# Interface mutations in a minibinder against recombinase RecB

An exposed strand edge poses a twofold chemical problem: its backbone needs hydrogen-bond partners to replace water, while the nonpolar side chains around it need a cover of matching shape. The site considered here, on recombinase RecB from Thermoprotei, placed such a strand between helical surfaces bearing aromatic, aliphatic and charged groups.

Target sequence: MRFVALYAPSSVQRIIDFVKTVFLFHDYQPIIIKPVGAAAQIGVPEAYKIAYRQKKSLIVLPEINDIIEVLGISEVYYLDERGEEIEINNLKKSSVALVINGGDQEPSKKELLNTRIVRVKGVDSSLPPVGLTAIILYLLSRDTM

Starting binder, 63 residues: MSLEKFREIAKEFNEKALELIEEGKSEEGQEFIAVVNDPELLKRMAKLYAKFNPAFKEIAKKI

Structure prediction before any mutation:
Amino acid sequence: MRFVALYAPSSVQRIIDFVKTVFLFHDYQPIIIKPVGAAAQIGVPEAYKIAYRQKKSLIVLPEINDIIEVLGISEVYYLDERGEEIEINNLKKSSVALVINGGDQEPSKKELLNTRIVRVKGVDSSLPPVGLTAIILYLLSRDTM
Amino acid sequence: MSLEKFREIAKEFNEKALELIEEGKSEEGQEFIAVVNDPELLKRMAKLYAKFNPAFKEIAKKI
Repeated sequence: MRFVALYAPSSVQRIIDFVKTVFLFHDYQPIIIKPVGAAAQIGVPEAYKIAYRQKKSLIVLPEINDIIEVLGISEVYYLDERGEEIEINNLKKSSVALVINGGDQEPSKKELLNTRIVRVKGVDSSLPPVGLTAIILYLLSRDTM
Repeated sequence: MSLEKFREIAKEFNEKALELIEEGKSEEGQEFIAVVNDPELLKRMAKLYAKFNPAFKEIAKKI
């Protein structure tokens, strides 16, 4: 099972665009982590309806660590420019979750404790979250070998 | 579990989850929300939800 998670999305539109983007890729399922305010009240219900209509999966979790505890995914990568540089092929695993910051505040060190903080060679992790998602998933969807 | 039985159980789960979201019970009374279209994910989420919501206990028994 492969997942892409959007952490603390700051707007309704960001949630909707993220979910629609991930649904264009067959191998990945979207997670929304720690939505608050209008993003939670409006964005999550709308995204849920989109997932239901398309017969796709969508998961909302309170915390990053719930990826491990609820979904049983031990390979959790947080994408950040200050992370260890890796090649895209290091993320081509059968059981993995990628976490992208969707909000104005970064996760705390405690929230990231059980993650690997990485950056992908040739990709700017400071891109807007939906753009970063699209580029990473495009690179992961390509048969490079 | 047969594909037809999975689809029936998943539909029941997803419709109930959608009801809870539309009723505005997602902020404080729901820790985990899912729409599931994968058998392994359905098992995990139904088992989790059964701990906190009686409606999902009956669904989890069918798995």

All structures and outcomes were computed rather than measured, and real binding may differ.

In the starting model, binder I33 and V35 formed backbone hydrogen bonds with target V60 and L58. Binder helix 1 lay against target Y48 and Y52, and helix 2 against target M1, I59, V70 and L71. Each trial modified the working design, meaning the best sequence up to that point. Residues below belong to the binder unless identified as the target's.

## The binder helices and central strand

In trial 1, F6Q/G29A/Y49K/F52Y yielded a looser predicted binder than the starting design. None of the original residues had steady contact with the target, yet the variant could not be placed reliably. Replacing the aromatic F6 and Y49 with polar residues may have disturbed the binder's own fold.

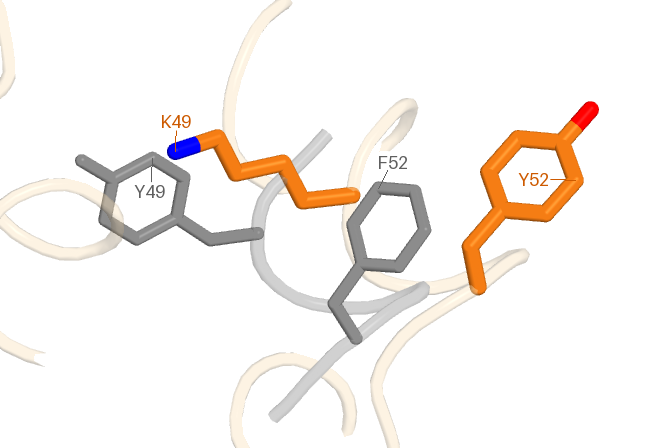
F52Y and Y49K overlaid on the earlier pose, with old side chains gray and new ones orange; target residues, blue in other close-ups, are too distant to appear. Here and below, any dashes link polar atoms that lie close in one sampled model; the text counts only contacts that most of the models share.

In trial 2, the modelled interface of A17L/A34L was worse than that of the working design. A17 had made no steady contact, A34 had grazed target Y48, L58 and I59, and the variant's position was uncertain. Leucine may have been too large to fit beside the paired strands.

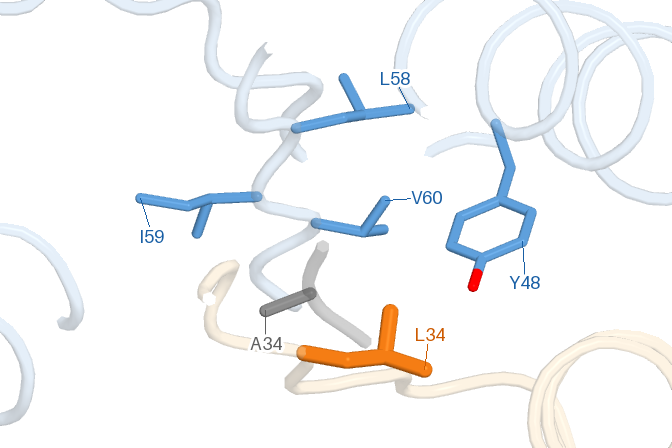
A34L beside target Y48, L58, I59 and V60.

Once E27K/E31I/A34V/N53S was introduced in trial 3, the predicted interaction weakened. E27 had lightly touched target Q41, and E31 and A34 had skimmed the target strand. No dependable arrangement emerged, leaving the contribution of each mutation unresolved.

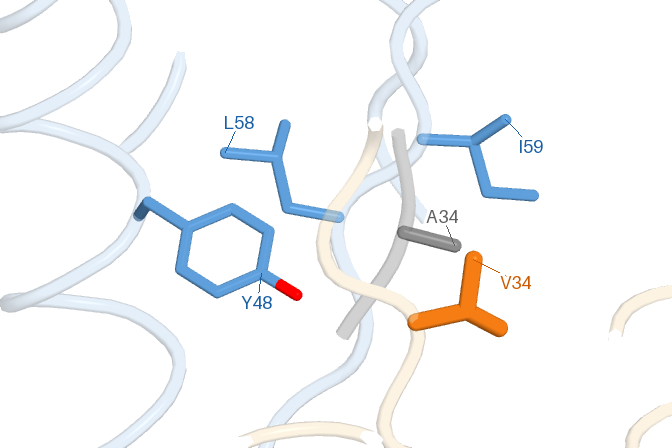
A34V overlaid on the earlier pose, with target Y48, L58 and I59.

## The flanking loops and the tyrosine face

The F32P/L48K variant of trial 4 was expected to bind more tightly and became the working design. Like F32, P32 rested on target L61 and P62, but it exchanged contact with target D66 for V70. K48 retained the leucine's contact with target V70. Proline may have stiffened the approach to the strand, while lysine could offer both a nonpolar stem and a water-compatible tip.

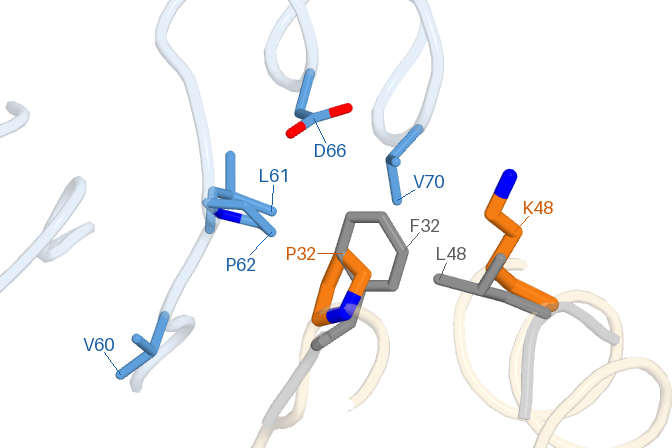
F32P and L48K with target V60, L61, P62, D66 and V70.

Against this new working design, Q30W/V36M in trial 5 was predicted to bind more weakly. Q30 had only brushed target P62, as V36 had target K56 and S57. The larger side chains may have lacked room, although the variant's placement was too uncertain to show this.

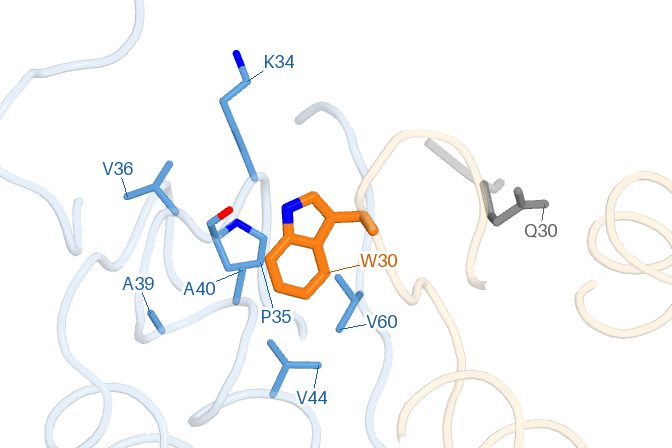
Q30W overlaid on the earlier pose, near target K34, P35, A40, V44 and V60.

In trial 6, E27R/V35F yielded a looser binder in the model. R27 lost the glutamate's marginal contact with target Q41. F35 preserved the valine's packing against target Y48, A51 and Y52 and its backbone bond to target L58. However, N14 lost its packing against target Y52, and L18 against both tyrosines, suggesting that the larger ring displaced helix 1.

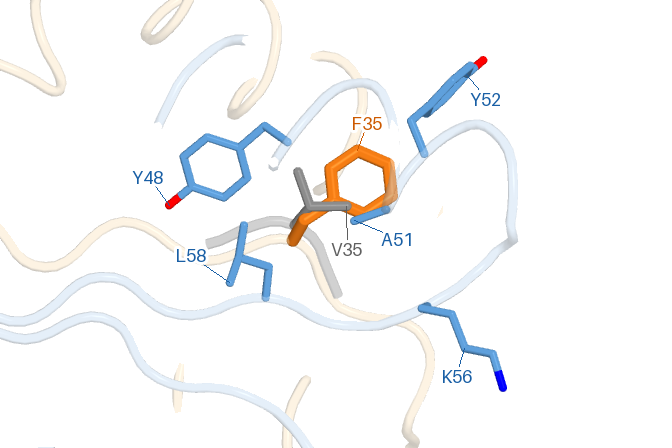
V35F among target Y48, A51, Y52, K56 and L58.

The computed interface of N14D/I21Q/N37K/P39E, in trial 7, was far worse than that of the working design. N14 had contacted target Y52, I21 had covered target P45 and Y48, and N37 had hydrogen-bonded to target K55 and S57. The variant had no reliable placement. Plausible causes included the loss of a nonpolar contact and a new positive charge beside target K55 and K56.

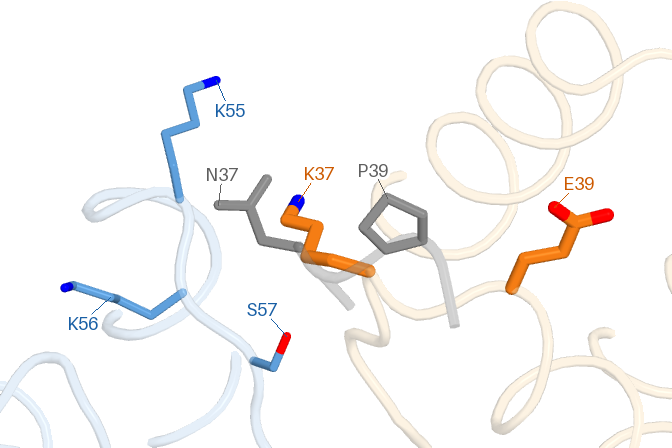
N37K and P39E with target K55, K56 and S57.

With E27P/A34V introduced in trial 8, the predicted interaction weakened. E27 had been peripheral, whereas A34 sat against target I59 in the working design. The new contacts could not be established; proline may have distorted the loop, or valine crowded the strand.

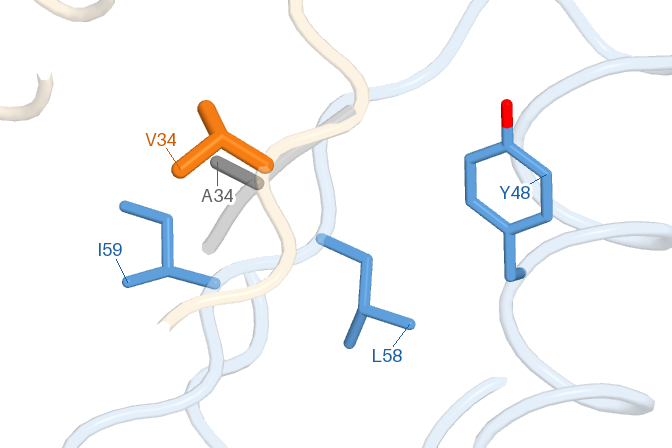
A34V beside target Y48, L58 and I59.

The I21T/V35Y variant of trial 9 was expected to bind far more weakly. Both original residues had packed against target Y48, and the variant found no convincing orientation. Threonine offered less nonpolar surface, while tyrosine at position 35, like phenylalanine before it, may have been too bulky.

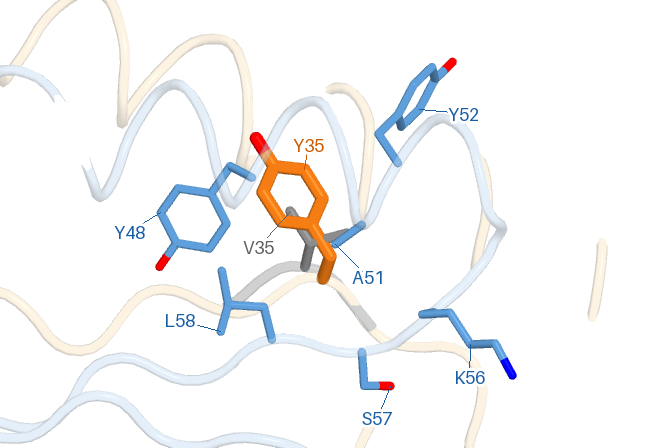
V35Y with target Y48, A51, Y52 and K56 through L58.

## The strand entry and adjacent hydrophobic patches

Set against the working design, R7E/P32D in trial 10 was predicted to bind more tightly and was carried forward. Position 7 had no steady target contact in either form. D32 gave up the proline's packing against target L61, P62 and V70, and I33 lost its backbone bond to target V60. The contacts did not explain the improvement.

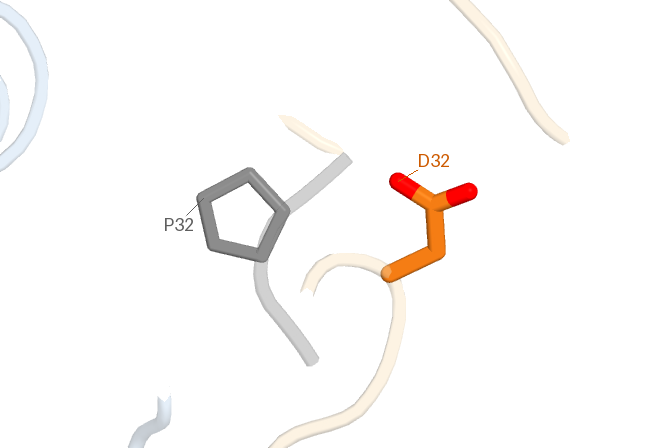
P32D with the old binder overlaid on the new pose and no target residue near enough to draw.

In trial 11, I21L/A34V yielded a looser predicted binder. L21 kept the contacts with target P45 and Y48, and V34 stayed against target I59 while adding a backbone hydrogen bond to target Y48. I33 regained its pairing with target V60 but lost a bond to target Y48, and L18 left target Y52. This rearrangement apparently cost more than it returned.

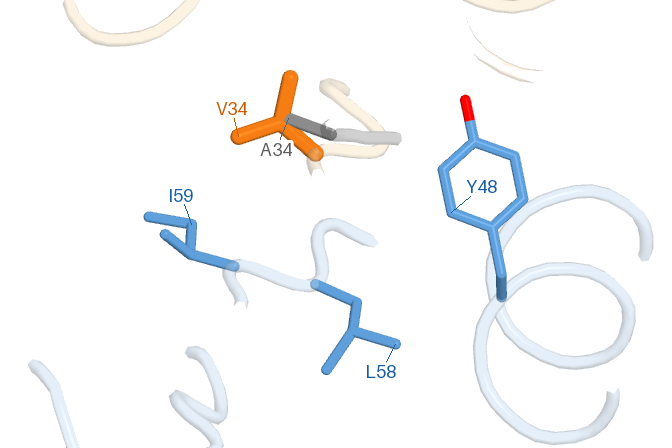
A34V with target Y48, L58 and I59.

The modelled interface of G29S/L41I, in trial 12, was far worse. G29 had lacked steady contacts, whereas L41 had nestled against target M1, F3 and I59. The variant could not be positioned with confidence. Isoleucine branches nearer the backbone than leucine and may have suited both the helix and this patch poorly.

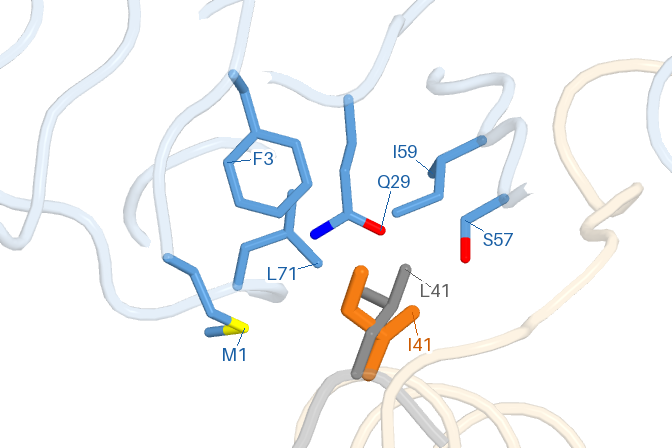
L41I among target M1, F3, Q29, S57, I59 and L71.

Once D32Y/A34V was introduced in trial 13, the computed interaction weakened. Unlike the aspartate, Y32 reached target L61, but V34 only grazed target I59, against which alanine had packed. The binder shifted, separating L18 from target Y52 and I21 from target P45 and Y48. Extra bulk at position 34 was again a plausible cause, though not tested alone.

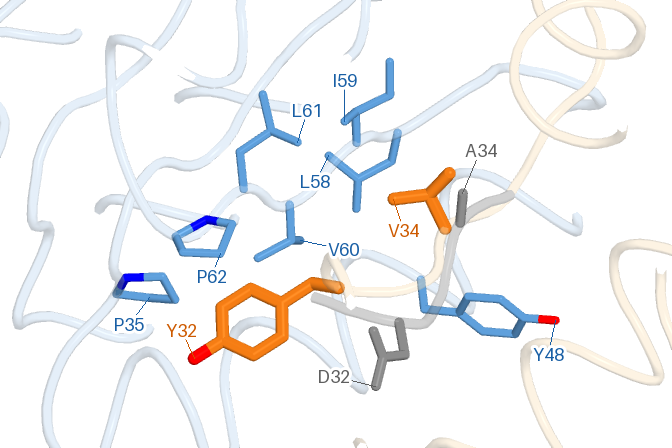
A34V and D32Y with target P35, Y48 and L58 through P62.

## Helix 1 and the following loop

The E22M/E23S/G29S/D32Y variant of trial 14 was expected to bind far more tightly and became the working design. Where D32 had made no steady contact, Y32 lay against target L61, P62, D66 and V70 and hydrogen-bonded to that aspartate. I33 again paired with target V60. M22, S23 and S29 had no steady contacts, and the salt bridge from E22 to target K49 was lost, along with some helix 1 packing. Tyrosine, with its ring and hydroxyl, probably suited this mixed patch, although trial 13 suggested that any benefit depended on context. The presence of G29S here also made L41I the likelier liability in trial 12.

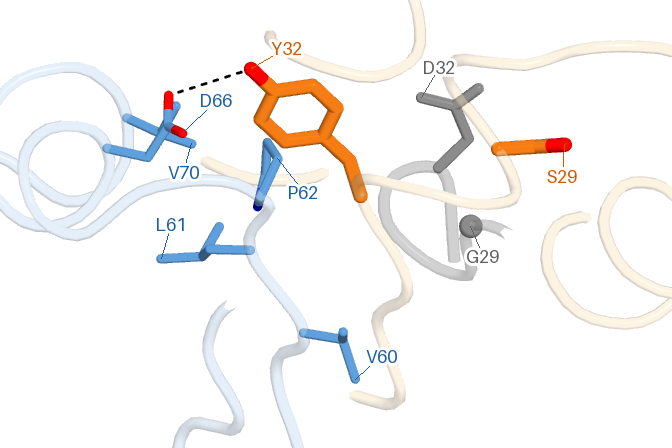
D32Y and G29S with target V60, L61, P62, D66 and V70.

Compared with that design, I21L/E28P in trial 15 was predicted to bind more tightly and was retained. I21 had by then only glanced off target Y48, whereas L21 engaged both target P45 and Y48. P28 met target A40 and V44, where glutamate had made no steady contact, and M22 reached target K49. Better nonpolar coverage probably helped, but I21L had also appeared in the weaker variant of trial 11 and could not be credited alone.

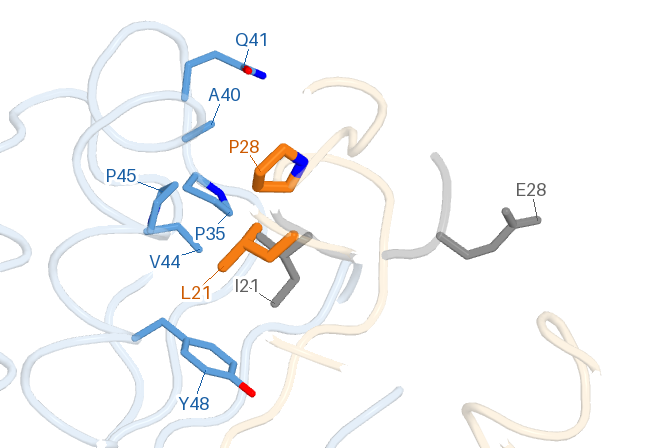
E28P and I21L near target A40, V44, P45 and Y48, with the old binder overlaid on the new pose.

In trial 16, S29I/E31W yielded a far looser predicted binder. I29 lost the serine's faint contacts around target P35, while W31 packed against target P35 and P62 in place of the glutamate's light contacts. Meanwhile, P28 left target A40 and V44, and V35 lost its packing against target L58. The bulkier pair may have pushed the loop out of position.

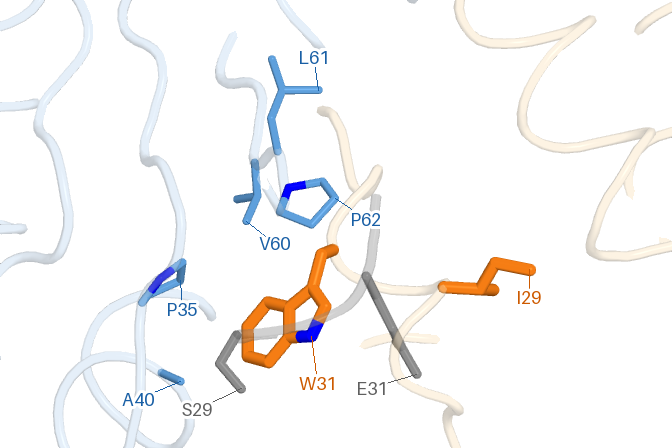
E31W and S29I with target P35, A40, V60, L61 and P62.

## The assembled interface

The best design came from trial 15 and differed from the start by R7E/I21L/E22M/E23S/E28P/G29S/F32Y/L48K. Its interface was modelled with confidence, and its predicted binding was far better than that of the starting binder.

Final sequence: MSLEKFEEIAKEFNEKALELLMSGKSEPSQEYIAVVNDPELLKRMAKKYAKFNPAFKEIAKKI

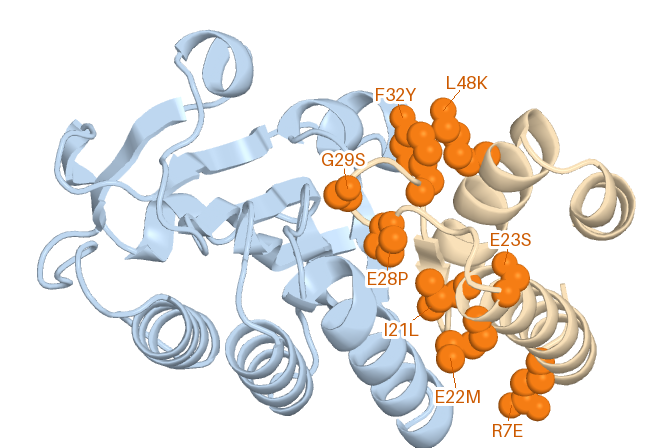
The final complex, with the target pale blue, the binder pale orange and side chains that differ from the start as orange spheres.

The predictions favored a short binder strand, with I33 and V35 paired to target V60 and L58 and a small alanine between them. On one side, aliphatic residues at positions 18 and 21 covered target Y48, and a compact proline at 28 met target A40 and V44. On the other, leucine at 41 fitted target M1, F3 and I59, while the long side chains of R44 and K48 reached target L71 and V70. At the strand's ends, the preferred design placed tyrosine at 32 against target L61, P62 and D66, and a neutral, hydrogen-bonding asparagine at 37 beside target K55 and K56.

The predictions disfavored variants with larger residues at 34, aromatic rings at 35, polar residues at 21, lysine at 37, isoleucine at 41 or bulky hydrophobic groups at 29 through 31. Because every trial combined mutations, these positional preferences remained inferences.